# Mutating an antibody Fv against Microviridae VP5

The starting design is an antibody Fv modelled against VP5, a protein from the Microviridae. All structures and binding effects here are computed estimates that only experiments could confirm.

Target sequence: MIMQACAVYDKKVNAYMLPQFFRTRGEAMRAFMDAVNSEQAPWKRHAEDYLFCLLGTYDDSSGVTVNKDVPEILMSAMDCVVLDNNNLSSSAALGSA

Starting design: VH: EVQLVQSGAEVKKPGSSVKVSCKASGYTSNTYASSWVRQAPGQGLEWMGEIFSFSRRTYYAQKFQGRVTITADESTSTAYMELSSLRSEDTAVYYCAREDLDPTEPNYYWGQGTLVTVSS VL: NFMLTQPHSVSESPGKTVTISCTRSSGNIGIIPEQWYQQRPGSAPTTVIYRDDERLSGVPDRFSGSIDSSSNSASLTISGLKTEDEADYYCQSVSESTRQDVFGGGTKLTVL

Here is the predicted structure of the unmutated complex.
Amino acid sequence: MIMQACAVYDKKVNAYMLPQFFRTRGEAMRAFMDAVNSEQAPWKRHAEDYLFCLLGTYDDSSGVTVNKDVPEILMSAMDCVVLDNNNLSSSAALGSA
Amino acid sequence: EVQLVQSGAEVKKPGSSVKVSCKASGYTSNTYASSWVRQAPGQGLEWMGEIFSFSRRTYYAQKFQGRVTITADESTSTAYMELSSLRSEDTAVYYCAREDLDPTEPNYYWGQGTLVTVSS
Amino acid sequence: NFMLTQPHSVSESPGKTVTISCTRSSGNIGIIPEQWYQQRPGSAPTTVIYRDDERLSGVPDRFSGSIDSSSNSASLTISGLKTEDEADYYCQSVSESTRQDVFGGGTKLTVL
């Protein structure tokens, strides 16, 4: 079976966390969305810092890994975090200078 | 097999608003990113904004901030884009696009386009 | 903020291979995979290169995308060029800091 190797990239540390392996890209993305909204994970409070990336594949019948030339960003934590307040859209009006 | 069907062409006066709909048929996922892109006559593609259905998170192009509102109704699998304070330069074909984020079948679809003509 | 620069037009003969470039003006192209769209005259765009590069139903395998980090560019390569490939092609990327989608200016492909 060809498995998808995915990892969270931390933009503040400039490093990938340990990879996890999924049967499909969709399984990986759903697992990330659930993890982001978990109360136990720091990703919800610092969603702007985390990107979920596809690194490549792993074939469990041969043991062969094939990395992408460039990791693919599947989504950010900001894309899927559900916040407590009722503000469903964002504005970038603050911070001009 | 997903098809995105947009609402029909509209003719609008300057200063008014338009709301374009984009309905997915044959689509069962609640988890998608819906984008809006326009194309003025003879011009390239211009991104307007997007919505992530799960989080309700929206992102708008800076150019349209304050004039564009993007919403989604998961019960009907329909996304909407409303553009206010229309001007003649808003005359364009408006496209919706959708990335299915469902775990089993990632896809990227385009609607047929909606011509919006703004004239006095 | 960044720009994506594409050649205005390219041309090549049927059966040959053409490559359309897309160069990012600032930031690192290697972090966000490029998407590529085809638009035939009078038609809606279609997705040619999708983020995971898996072949979706109806996407010919003669279309491929690549990234060159040293030139900060992406490329769309069309092998075995057919007359029906004559269209406008757009690259797209996202600014990771501002979450703004950016389209290239488009490339008109002519098949002679």

Numbering runs sequentially along each chain rather than by an antibody scheme. Heavy-chain CDR-H1 and CDR-H3 rest on the target helix carrying M29, R30 and M33, while CDR-H2 covers target M78, D79 and C80. Light-chain CDR-L1 and CDR-L2 meet the target strand from E72 to L74, and light-chain R99 forms a salt bridge with target D79.

Each step mutates the parent, meaning the best design so far, and is compared with it.

## Step 1: heavy-chain S55→Y

What consequence does S55→Y have for binding?

Prediction: Binding becomes much weaker. In the parent, this CDR-H2 serine hydrogen-bonds to the backbone of target D79 and lies against C80. The variant cannot be placed reliably, perhaps because tyrosine is too bulky for such a close approach.

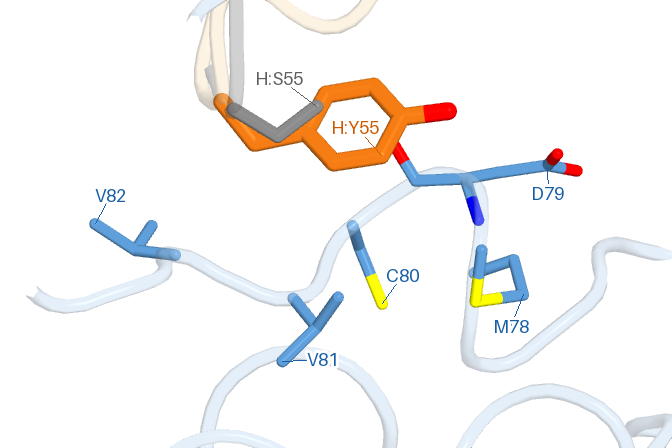
Heavy-chain S55→Y on the parent's pose near target D79 and C80, with the old side chain gray, the new one orange and target residues blue. Throughout, dashed lines are the polar contacts of just the one model drawn; the text follows the consensus of the predictions, so the two can differ.

## Step 2: heavy-chain P106→G, light-chain Y50→D and R51→M

Do these mutations improve recognition of VP5?

Prediction: No, recognition worsens sharply, and no dependable pose emerges. Of the three original residues, only light-chain R51 makes steady contacts, pairing with target E72 and bonding to the L74 backbone. Losing these may matter, but the mutations are not tested separately.

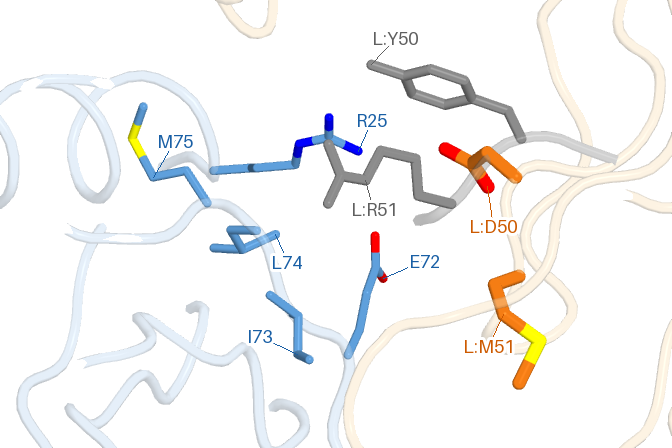
Light-chain R51→M and Y50→D on the parent's pose, near target R25, E72 and L74.

## Step 3: heavy-chain F54→L and Y59→V

Assume both are introduced. Is binding expected to drop?

Prediction: Yes, it drops. In the parent's CDR-H2, F54 leans on target M33, and Y59 hydrogen-bonds to target D79 and the M78 backbone. Smaller aliphatic side chains probably cannot reproduce all this, though the variant's pose is uncertain.

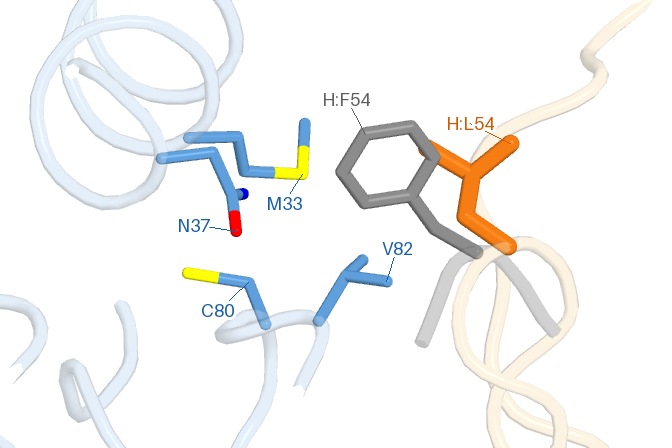
Heavy-chain F54→L on the parent's pose, near target M33 and V82.

## Step 4: heavy-chain L101→I, light-chain I31→R

Would ordering this pair give me a better binder?

Prediction: Yes, a better binder, which becomes the parent. The pose shifts, and heavy-chain I101 reaches target M29, R30 and M33, where leucine meets only M29. Light-chain R31 keeps the contact with target I73 and adds a backbone-to-backbone hydrogen bond there. Either mutation could be responsible.

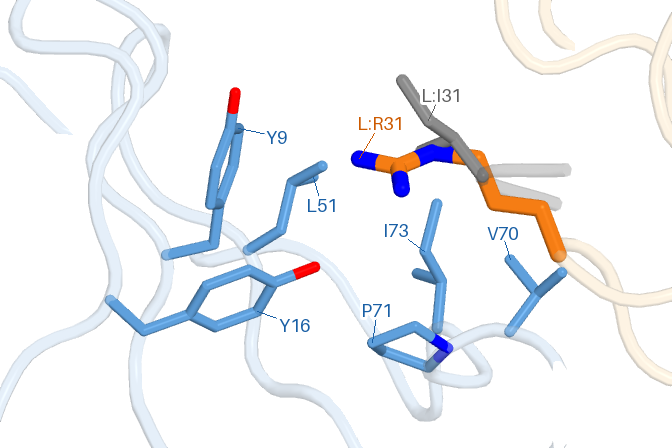
Light-chain I31→R near target Y16, P71 and I73.

## Step 5: heavy-chain D102→N, light-chain R31→Y

How is binding affected by this pair?

Prediction: Negatively. Light-chain Y31 loses arginine's hold on target I73, while heavy-chain residue 102 only grazes VP5 in either form. The pose moves, also breaking a salt bridge between light-chain D53 and target R25.

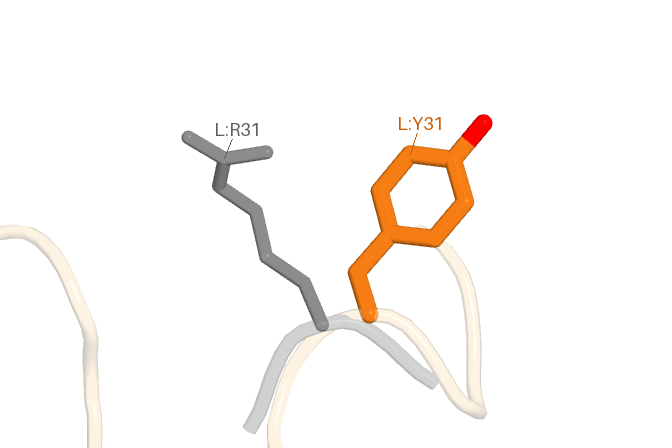
Light-chain R31→Y, with the parent overlaid on the new pose.

## Step 6: heavy-chain F52→N

What does F52→N do to binding?

Prediction: Binding becomes weaker. The phenylalanine ring lies against target D79, which the smaller asparagine hardly reaches. As the pose shifts, heavy-chain S55 loses target D79 and C80, suggesting that the ring helps seat CDR-H2.

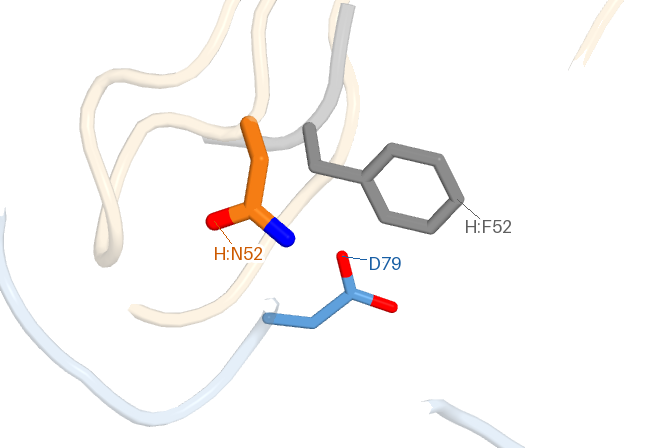
Heavy-chain F52→N beside target D79.

## Step 7: heavy-chain D102→Y, light-chain R31→V and R51→W

Does this combination confer improved recognition?

Prediction: No, recognition is far worse, with no trustworthy pose. In the parent, light-chain R31 bonds to target I73, light-chain R51 engages target R25, M29 and L74, and heavy-chain D102 makes little contact. Tryptophan may fit poorly between helix and strand, but its effect is not isolated.

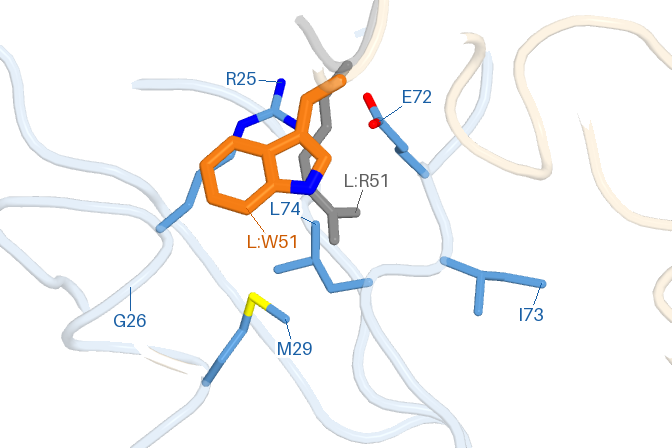
Light-chain R51→W near target R25, M29 and L74.

## Step 8: heavy-chain T31→Y

Suppose T31→Y is introduced. Is binding predicted to drop?

Prediction: No, it rises, and the mutation is carried forward. Threonine in this CDR-H1 position touches only target M33, whereas tyrosine spans R30 and M33. Its broad ring plausibly covers more of these long side chains. Heavy-chain I101 also gains contact with target G26.

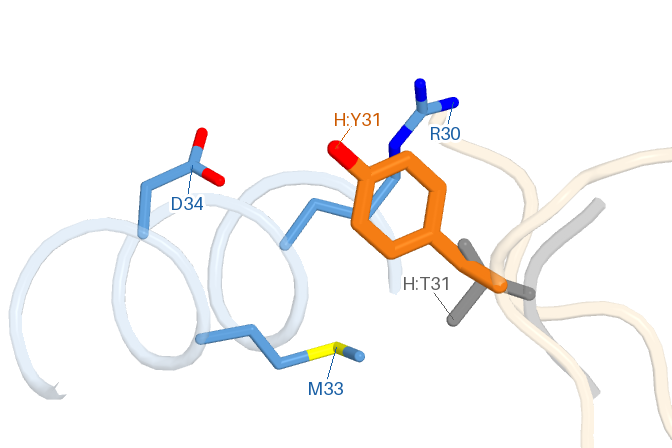
Heavy-chain T31→Y beside target R30, M33 and D34.

## Step 9: heavy-chain R56→F and Y59→F, light-chain R31→L

Would ordering this variant give me a better binder?

Prediction: No, a much worse one, in a shifted pose. Heavy-chain F59 lacks the hydroxyl that bonds to target D79, and light-chain L31 gives up target I73 for V70. Heavy-chain residue 56 has no lasting contact before or after. The lost hydrogen bonds are plausible causes.

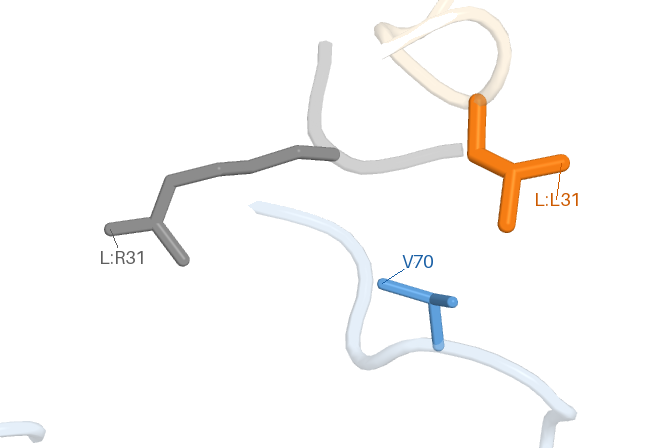
Light-chain R31→L near target V70, with the parent overlaid on the new pose.

## Step 10: heavy-chain R57→S

How does binding respond to R57→S?

Prediction: Very negatively. The parent's CDR-H2 arginine hydrogen-bonds to the backbone of target M78. Serine is probably too short to do so, although there is no reliable pose to confirm this.

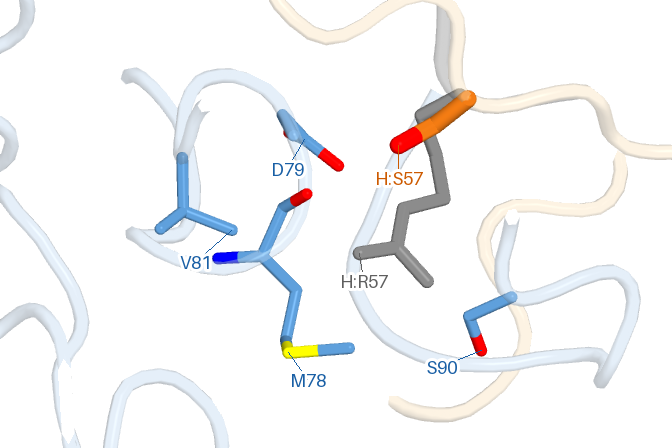
Heavy-chain R57→S on the parent's pose, near target M78 and D79.

## Step 11: heavy-chain T104→E, light-chain N28→S and I32→M

What consequence do these mutations have for binding?

Prediction: Binding becomes stronger, and all three join the parent. Heavy-chain E104 replaces a glancing contact at target T24 with a salt bridge to R23. Light-chain M32 settles against target I73, which isoleucine only brushes, while light-chain S28 loses a faint contact with target V70. The pose shifts too, so light-chain R31 gains a bond to the target P71 backbone and light-chain R51 loses its salt bridge to target E72. No single mutation can take the credit.

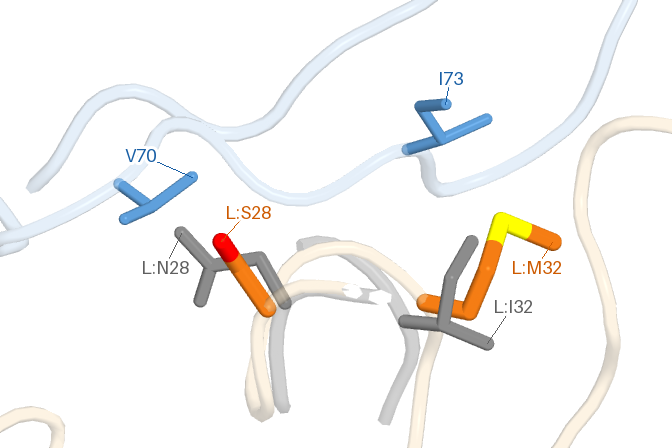
Light-chain I32→M and N28→S near target V70 and I73.

## Step 12: heavy-chain S34→F, light-chain P33→A

Does this pair improve recognition?

Prediction: No, recognition is essentially unaffected, and the parent stays. Heavy-chain residue 34 has no steady contact either way. Light-chain A33 touches target E72 less than proline does, and gains and losses elsewhere may offset each other.

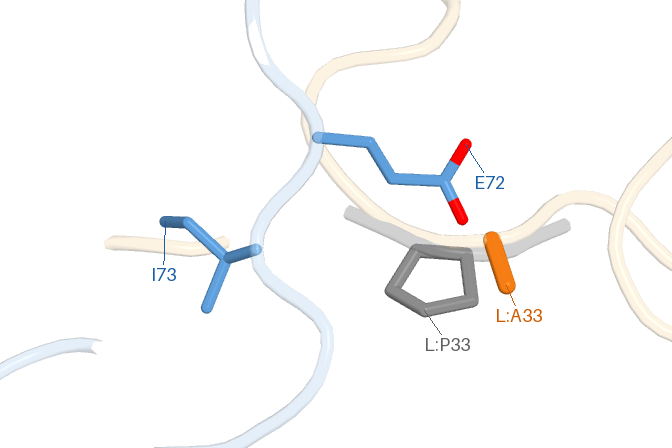
Light-chain P33→A near target E72 and I73.

## Step 13: heavy-chain P103→G and E104→I

Assume both are made. Is binding expected to fall?

Prediction: Yes, it falls. In CDR-H3, G103 loses proline's backbone hydrogen bond to target T24 and its packing against E27 and R30. Uncharged heavy-chain I104 cannot pair with target R23. Glycine may also loosen the loop.

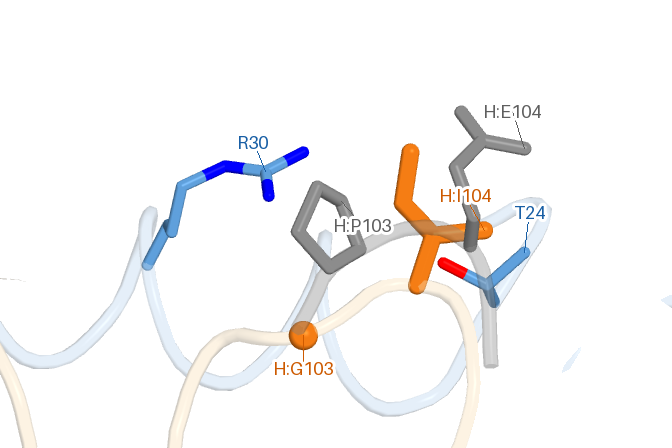
Heavy-chain P103→G and E104→I near target T24 and R30, with the parent overlaid on the new pose.

## Step 14: light-chain D52→K

Would ordering D52→K give me a better binder?

Prediction: No, a worse one. This CDR-L2 aspartate pairs with target K68 but sits near the like-charged E72. Lysine pairs with E72 instead, yet light-chain hydrogen bonds to target P71 and D69 disappear. Relieving one repulsion apparently costs more than it returns.

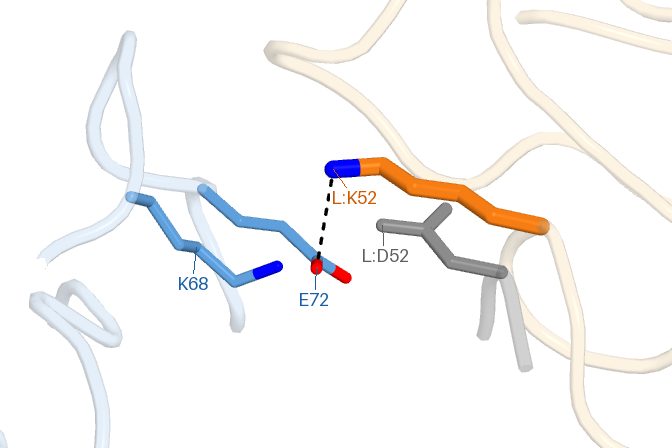
Light-chain D52→K near target K68 and E72.

## Step 15: light-chain E96→I

How is binding affected by E96→I?

Prediction: Negatively. Both CDR-L3 side chains rest against target I73, so the local contact does not explain the result. The effect may be indirect, since light-chain D52 and S69 lose their bonds to target K68 and D69.

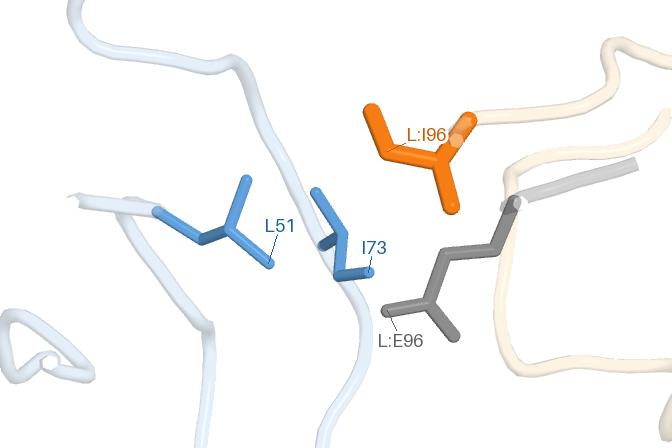
Light-chain E96→I near target L51 and I73.

## Step 16: heavy-chain S29→N, F52→L and S55→E

What do these mutations do to binding?

Prediction: Binding becomes far weaker, and the pose is unresolved. In the parent, heavy-chain S29 bonds to target R30, while heavy-chain F52 and S55 meet target D79. Glutamate could crowd or repel that aspartate, although the other mutations may contribute.

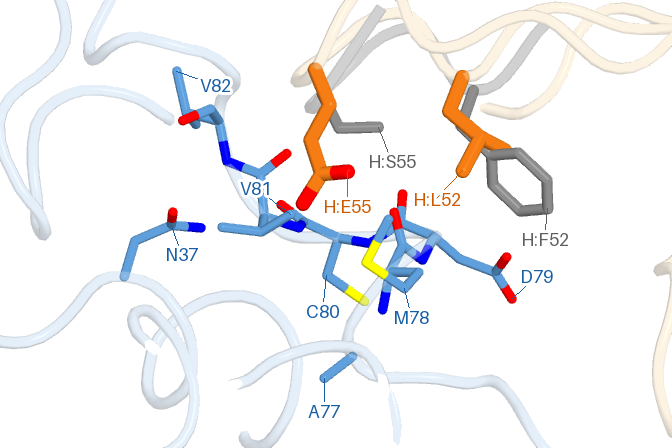
Heavy-chain S55→E and F52→L on the parent's pose, near target D79 and C80.

## Step 17: light-chain R31→K, Y50→F and R51→L

Does this set confer improved recognition?

Prediction: No, recognition worsens. Light-chain K31 keeps the backbone bond to target I73 but loses the packing there and the bond to P71. Light-chain L51 holds target R25 but releases M29 and L74, and light-chain F50 loses only a marginal contact. Preserving charge evidently need not preserve arginine's contacts.

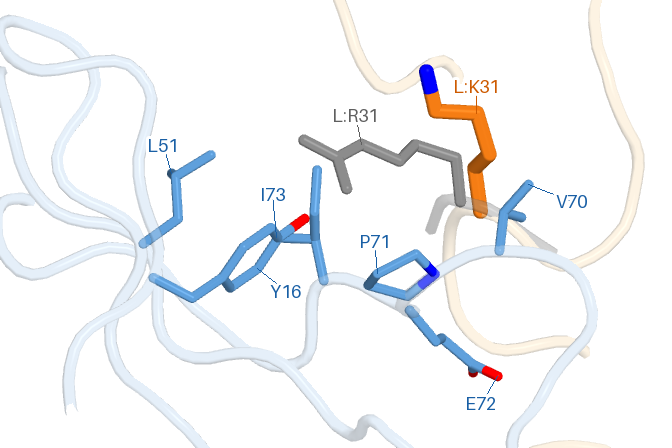
Light-chain R31→K near target P71 and I73.

## The resulting design

The best design comes from step 11 and is predicted to bind far better than the start. It carries heavy-chain T31→Y, L101→I and T104→E with light-chain N28→S, I31→R and I32→M, and its interface is modelled with confidence.

Final design: VH: EVQLVQSGAEVKKPGSSVKVSCKASGYTSNYYASSWVRQAPGQGLEWMGEIFSFSRRTYYAQKFQGRVTITADESTSTAYMELSSLRSEDTAVYYCAREDIDPEEPNYYWGQGTLVTVSS VL: NFMLTQPHSVSESPGKTVTISCTRSSGSIGRMPEQWYQQRPGSAPTTVIYRDDERLSGVPDRFSGSIDSSSNSASLTISGLKTEDEADYYCQSVSESTRQDVFGGGTKLTVL

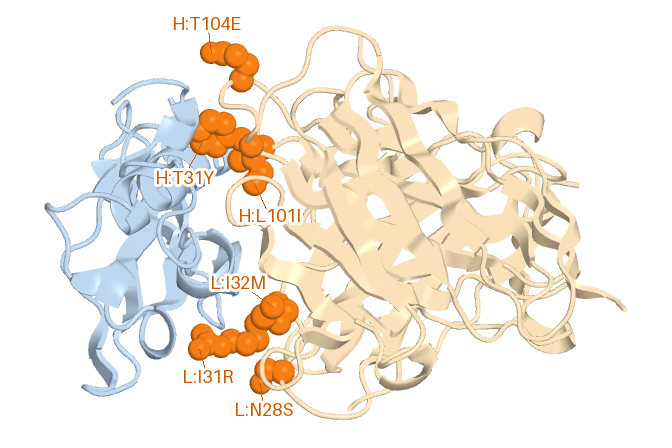
The final complex, with the target pale blue, the binder pale orange and side chains that differ from the start as orange spheres.

## What VP5 wants from a binder

Along the target helix around R30 and M33, the predictions favor broad packing from an aromatic heavy-chain Y31, branched I101 and rigid P103, with acidic heavy-chain E104 facing target R23. Among the gains, only the tyrosine's is isolated.

Around target M78 to C80, they favor keeping the starting heavy-chain residues: aromatic F52, small polar S55 and long basic R57, and probably the F54 ring and Y59 hydroxyl.

From target K68 to L74, they favor light-chain arginines at 31 and 51 for hydrogen bonds to the target backbone and a flexible, nonpolar light-chain M32, though this evidence comes from combined mutations. Acidic light-chain D52 and E96 each outperform the one replacement tried.

The predictions argue against adding bulk at heavy-chain 55, shortening heavy-chain 52 or 57, and reversing a charge to suit one target neighbor while overlooking another.